User: What surface does this nanobody cover on its target, the large ribosomal subunit protein uL24?

Target: MEYPRYKVRKDDNVMVMKGKAKGKTGRVVRVIPESAKLIVEKLNMAKRHYKPSKKYPHGGIVEKELPIAVANVMILCGKCKGPVRIGRKLLGDGKKVRYCKSCKEVFDK

Starting nanobody: EVQLVESGGGVVQPGGSLRLSCVASRIDISKNLMAWYRQTPGNQRDWLATIMPDGSTVYADSVKGRFTVSRDNAKNTVYLQMNSLRPEDTALYYCRDTDKPYWGQGTLVTVSS

Modelled complex:
């Protein structure tokens, strides 16, 4: 890849801007490129009831992070302390990096 | 040149309310992410609230339930309604277009007995 394809990467801190988790923040644990979605640690949780079966003899409740659309989050800038938009620019070696549009700080090195 | 002029600050007692205004020129606030920040002496600016183009809002935990951001698109003005003010809310308050590097002069809010 000659530059990042998505504005959000694994381990970014983000704020959810739309939906049930609006206003909540968390770390991106996985990017799902084929559907343009993210898994954010401990956000957008759903409970799943499993009936008793051989695999789960007593049944149970499992909590899972449901995917969140990339378009519905913004990166939290550590310097600006809030949700920011990012830009991209090419370095002299052809590497495309992300930067904070608010403070101009480059994120990628 | 983009200008953002904050006003409405003043001295208020704990538990009181203030409404701050931010009049913008040369940008259309209805199309931009507009945000409020505050700064105390010796500290970095803290994000408080953002209003998005679709009118939805997000807040920092420290002000959620007490502060409300709103706007009047016809007047190109963003507001911050501050209720249940506390001494720790004493700060210089700024409004900002999230995509622009500009900071105005701010408006001072002092909460003291």
């Amino acid at each position: 890849m000659e530059y990042p394809r998505y504005k959000v990467r694994k381990d970014d801190n983000v704020m959810v801007m739309k939906g049930k988790a609006k206003g909540k923040t968390g770390r991106v644990v996985r990017v799902i490129p084929e559907s343009a979605k993210l898994i954010v640690e401990k956000l957008n949780m759903a409970k799943r009831h499993y009936k008793p079966s051989k695999k789960y003899p007593h049944g149970g409740i499992v909590e899972k992070e449901l995917p969140i659309a990339v378009a519905n989050v913004m990166i939290l800038c550590g310097k600006c302390k809030g949700p920011v938009r990012i830009g991209r620019k090419l370095l002299g070696d052809g590497k495309k990096v992300r930067y904070c549009k608010s403070c101009k700080e480059v994120f990628d090195k | 040149e983009v200008q953002l002029v904050e006003s409405g600050g003043g001295v208020v007692q704990p538990g009181g309310s203030l409404r701050l205004s931010c009049v913008a020129s040369r940008i259309d606030i209805s199309k931009n992410l507009m945000a409020w920040y505050r700064q105390t002496p010796g500290n970095q600016r803290d994000w408080l609230a953002t209003i998005m183009p679709d009118g939805s809002t997000v807040y920092a935990d420290s002000v959620k339930g007490r502060f409300t951001v709103s706007r009047d698109n016809a007047k190109n003005t963003v507001y911050l309604q501050m209720n249940s003010l506390r001494p720790e809310d004493t700060a210089l308050y700024y409004c900002r277009d999230t995509d622009k590097p500009y900071w105005g002069q701010g408006t001072l809010v002092t909460v003291s007995s």

Expert: It covers a hydrophobic patch of target Met15, Met17, Met74 and Pro83, along with loops bearing Lys22, Lys81, Arg85 and Ser102. In the nanobody's framework, Trp47 rests on that patch and Asp46 pairs with target Lys81. Numbering is sequential along each chain, not an antibody scheme. Every structure and effect on binding here is computed, not measured.

User: Binder Thr50 grazes target Pro83, and Met52 lies against target Met17. Is T50R+M52L, in CDR2, predicted to be better, worse or the same?

Expert: Far worse, with no reliable binding pose. Arginine may be too large and charged for this patch, though either mutation could be responsible.

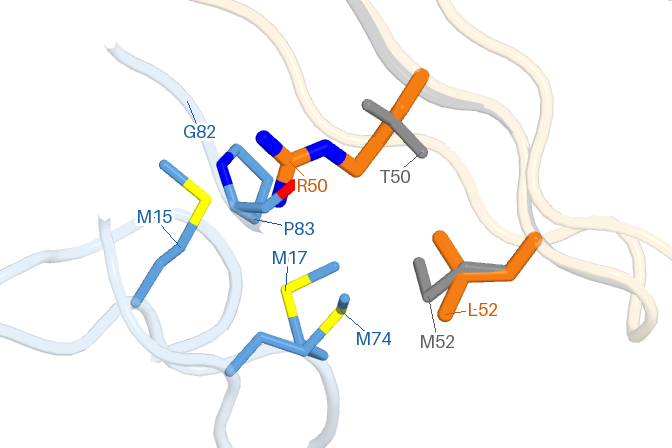
T50R+M52L overlaid on the earlier pose near target Met17 and Pro83, with old side chains gray, new ones orange and target residues blue. The close-ups each come from a single predicted structure, whose polar contacts are dashed; only those that persist from model to model count as bonds in the text.

User: In CDR3, Thr98's backbone hydrogen-bonds to target Ser102, and Asp99 forms a salt bridge with target Arg85. Would T98S+D99I compromise the hold?

Expert: Yes, severely, the prediction says. No dependable pose emerges, plausibly in part because isoleucine cannot pair with the arginine's charge.

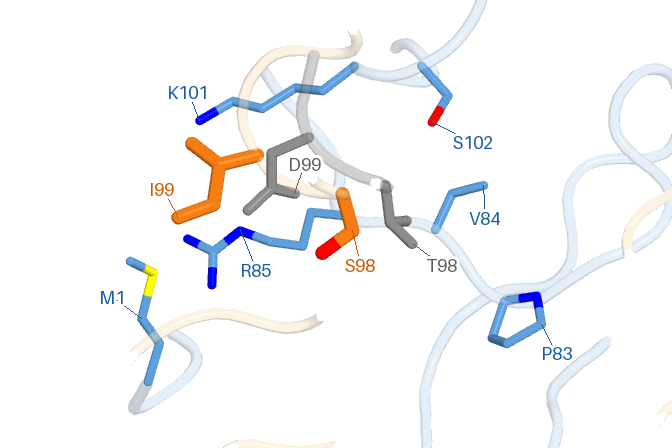
T98S+D99I near target Arg85 and Ser102.

User: Is M52T, changing the side chain against target Met17, a stronger predicted binder?

Expert: Yes, stronger, so it becomes the parent sequence for further mutations. Thr52 only brushes that methionine, but binder Thr50 now meets target Pro83, and Trp47 reaches target Lys81. A smaller residue may let its neighbors settle closer.

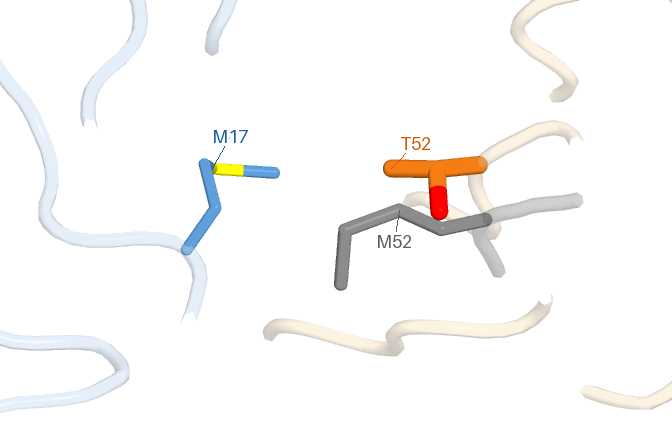
M52T beside target Met17.

User: I only have budget for improvements. Binder Thr98 touches target Val84 and Ser102, while Pro101 has no stable partner. Does T98N+P101G qualify?

Expert: It qualifies; predicted binding rises, and both mutations carry forward. Asn98 packs and hydrogen-bonds with target Ser102, which Gly101 skims, and binder Pro53 gains target Arg85. Either asparagine or a more flexible loop could account for the gain.

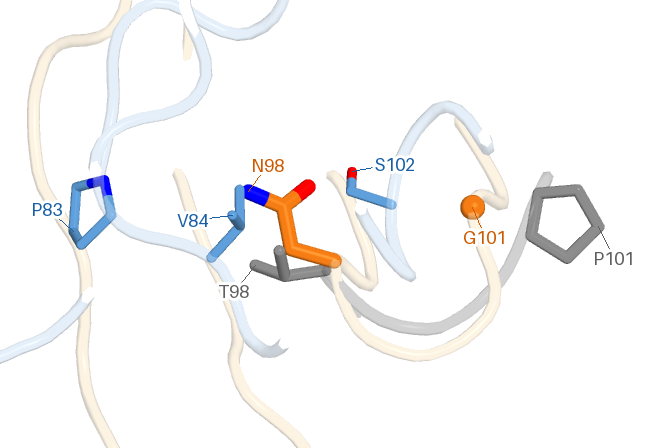
T98N+P101G near target Val84 and Ser102.

User: Binder Val58 sits on target Met15, Met17 and Lys22, Arg96 hydrogen-bonds to target Ser102, and Lys100 grazes target Lys104. How does V58D+R96G+K100R compare?

Expert: It is predicted to be far worse, without a credible pose. Placing a charge against methionines and deleting the arginine's bonds could both hurt.

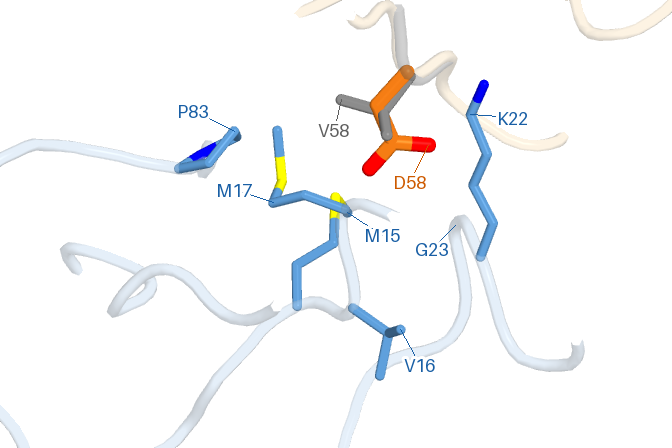
V58D overlaid on the parent pose near target Met15, Met17 and Lys22.

User: Binder Thr57 makes a backbone hydrogen bond to target Lys22. Would T57I loosen the hold?

Expert: Unlikely; the modelled hold stays about the same, so the parent sequence stands. The bond persists, presumably because it needs no particular side chain.

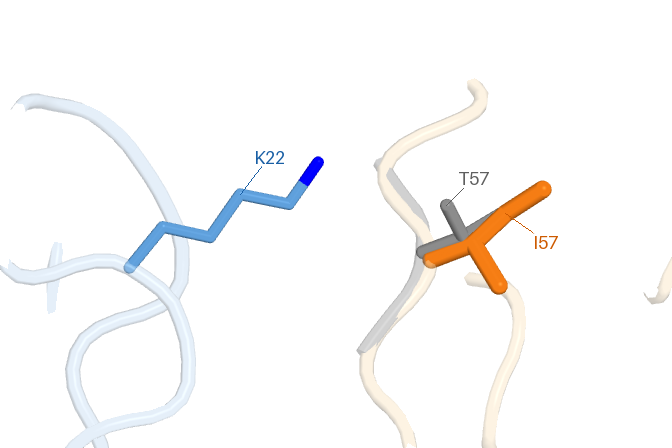
T57I beside target Lys22.

User: Is D99Q, at the salt bridge to target Arg85, expected to bind more strongly?

Expert: No, weaker binding is predicted. Gln99 still hydrogen-bonds to the arginine, but a neutral amide apparently cannot replace the charge pairing.

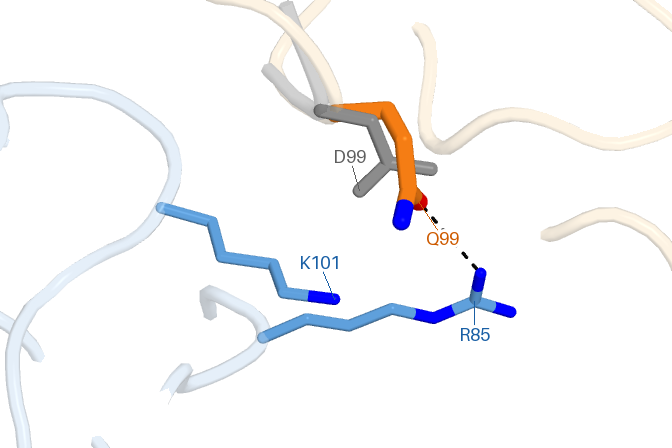
D99Q near target Arg85 and Lys101.

User: In CDR1, Leu33 contacts target Met74 and Val84. Binder Val58 covers the methionine patch, and Lys100 brushes target Lys104. Does L33D+V58L+K100L merit my budget?

Expert: It doesn't; computed binding falls sharply. Asp33 gains a salt bridge to target Arg85, Leu58 adds target Pro83, and Leu100 hardly touches anything. However, binder Thr50 and Pro53 lose their packing, and Asp54 its bridge to target Lys18. One new charge pair may not repay the lost hydrophobic fit.

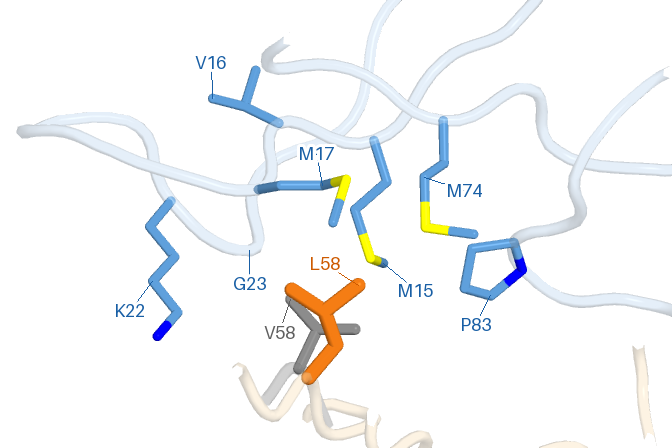
V58L among target Met15, Met17, Lys22 and Pro83.

User: Binder Lys31, also in CDR1, just reaches target Arg85. Is K31L better, worse or the same?

Expert: About the same in the prediction, and not retained. Leu31's backbone hydrogen-bonds to that arginine, without evident benefit.

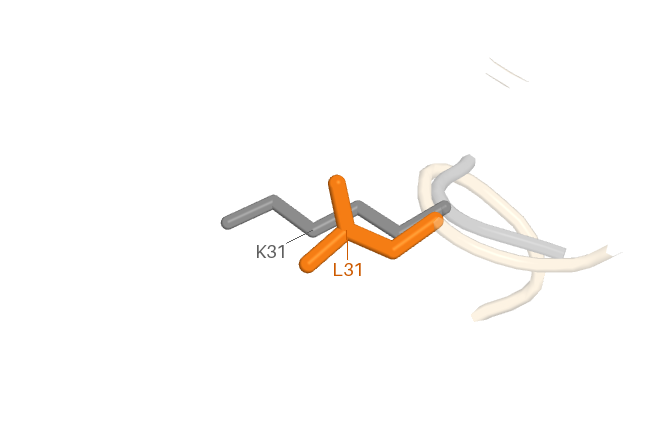
K31L, with no target residue close enough to draw.

User: Binder Ser56 lightly touches target Met17 and Lys18, as Lys100 does target Lys104. Would S56D+K100R compromise binding?

Expert: Unlikely; predicted binding is about level, and the parent sequence stays. Asp56 forms a salt bridge with target Lys18, while Arg100 remains peripheral. The bridge may only repay the cost of displacing water.

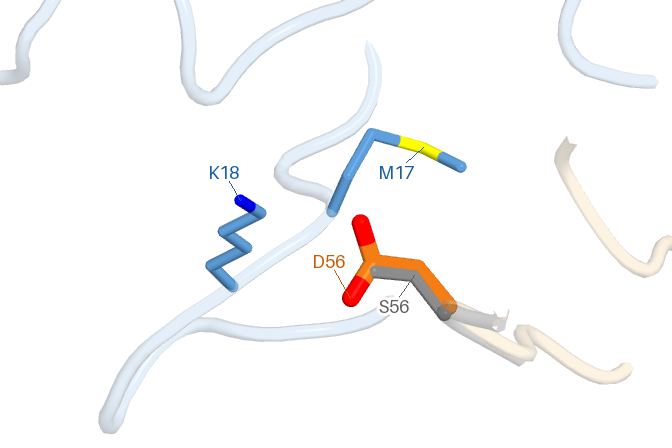
S56D beside target Met17 and Lys18.

User: With binder Thr57 bonded to target Lys22 and Gly101 skimming target Ser102, is the T57I+G101Q variant stronger?

Expert: No, it is modelled as weaker. Gln101 presses against target Ser102 and Lys104, while binder residues 57 and 98 lose hydrogen bonds. Since T57I alone is neutral, glutamine's bulk is the likelier cause.

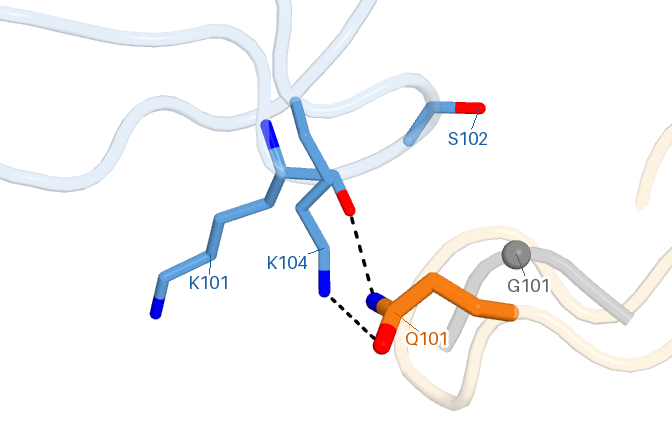
G101Q near target Ser102 and Lys104.

User: Binder Ser56 grazes target Met17 and Lys18, while Arg96 bonds to target Ser102 and Gly101 brushes it. Does S56I+R96K+G101S make the budget?

Expert: It does; predicted binding goes up, and all three join the parent sequence. Ile56 packs against target Met17 and Lys18, while binder Lys96, Ser101 and the Asn98 backbone hydrogen-bond to target Ser102. Together these probably outweigh losing binder Asp54's salt bridge to target Lys18.

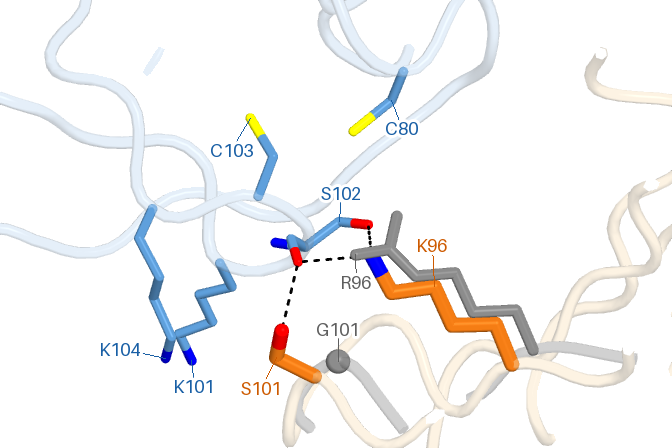
R96K+G101S around target Lys101, Ser102 and Lys104.

User: Binder Leu33 rests on target Met74 and Val84, and Val58 on target Met15, Met17, Lys22 and Pro83. How does L33G+V58T fare?

Expert: Far worse, by prediction, with no trustworthy pose. Removing one hydrophobic side chain and making another polar likely undermines the packing.

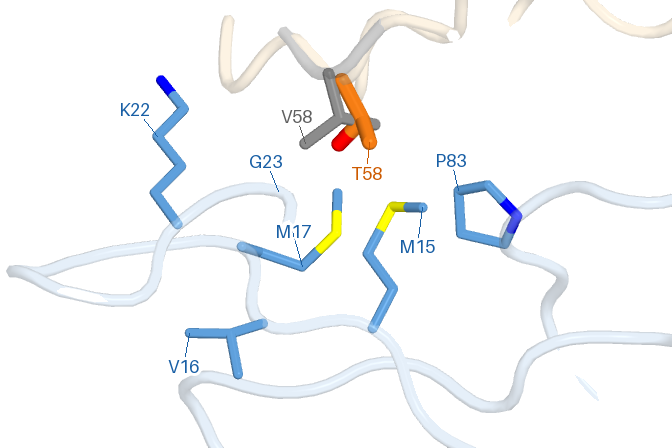
V58T overlaid on the parent pose near target Met15, Met17 and Pro83.

User: Binder Thr50 leans on target Pro83, and Pro53 on target Arg85. Would T50Q+P53S weaken the hold?

Expert: Yes, a large loss is expected, and the pose becomes uncertain. Glutamine may crowd the interface, or serine may slacken CDR2.

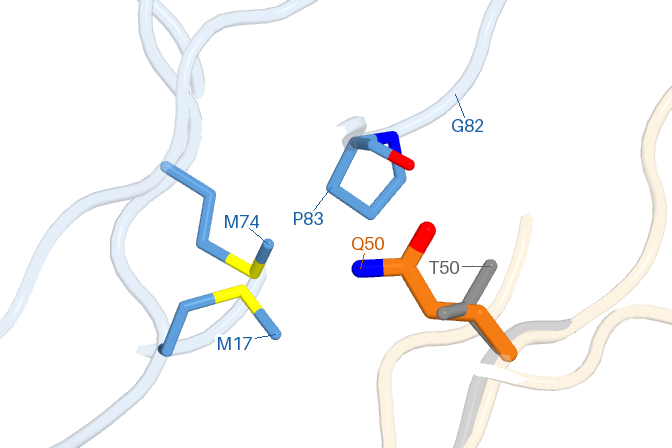
T50Q overlaid on the parent pose near target Met74 and Pro83.

User: Binder Asn98 and Ser101 both hydrogen-bond to target Ser102. Is N98T+S101G stronger?

Expert: No, it is predicted to be roughly equivalent and is not kept. Thr98 preserves the backbone-to-backbone bond while Gly101 makes only glancing contact, suggesting that both original side chains are dispensable here.

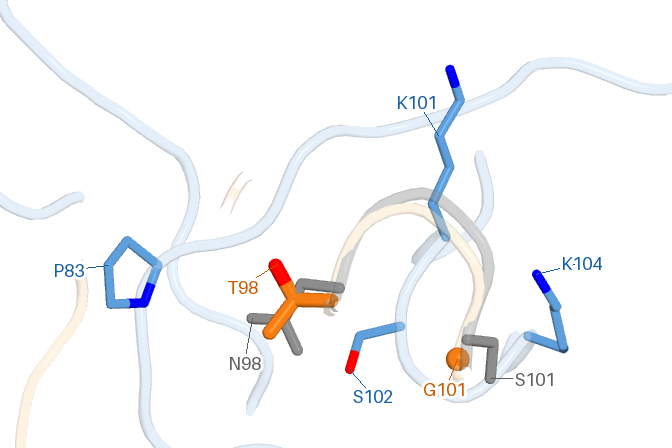
N98T+S101G near target Lys101 and Ser102.

User: Binder Asp99 still pairs with target Arg85. Is D99G worth funding?

Expert: It isn't; computed binding drops. Gly99 makes no lasting contact, and two neighboring hydrogen bonds to target Ser102 disappear. As with glutamine, the missing charge probably matters.

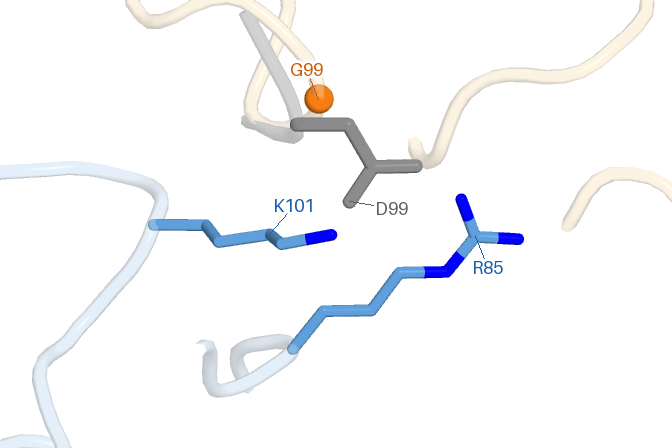
D99G near target Arg85 and Lys101.

User: Is T57S, where the binder's backbone bonds to target Lys22, better, worse or the same?

Expert: About the same, as modelled, so threonine stays. Serine keeps the bond, again suggesting that the backbone does the work.

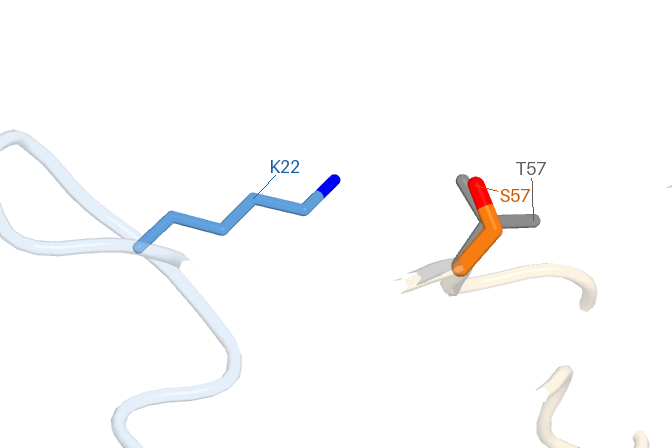
T57S beside target Lys22.

User: Which design is best overall, and what does this target want?

Expert: The best carries M52T+S56I+R96K+T98N+P101S: EVQLVESGGGVVQPGGSLRLSCVASRIDISKNLMAWYRQTPGNQRDWLATITPDGITVYADSVKGRFTVSRDNAKNTVYLQMNSLRPEDTALYYCKDNDKSYWGQGTLVTVSS

It is predicted to bind far better than the start, with a confidently modelled interface.

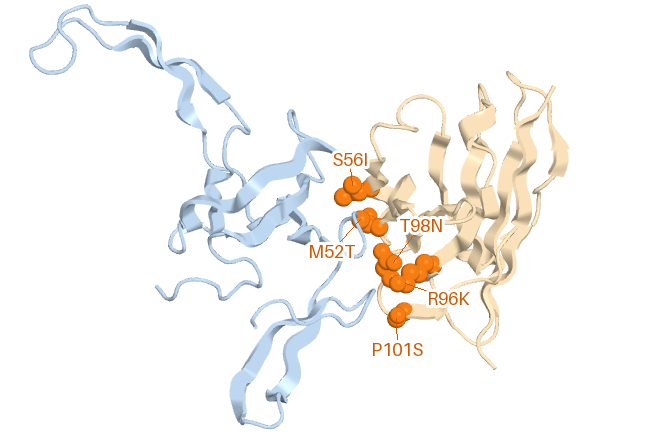
The final complex, with the target pale blue, the binder pale orange and side chains differing from the start as orange spheres.

The predictions favor hydrophobic binder residues over the target's methionine-rich patch: Leu33, Trp47, Ile56 and Val58, with compact threonines at 50 and 52. Around them, they favor a negative charge at binder position 99 facing target Arg85, and CDR3 hydrogen bonds to target Ser102, probably helped by a small residue at binder position 101. Binder positions 31 and 57, which bond through the backbone, tolerate some change.

They argue against removing Asp99's charge or trading hydrophobic packing for extra salt bridges. Bulk at binder positions 50 or 101, polarity at 58 and loss of Leu33 also look unfavorable, though those warnings come from combined mutations.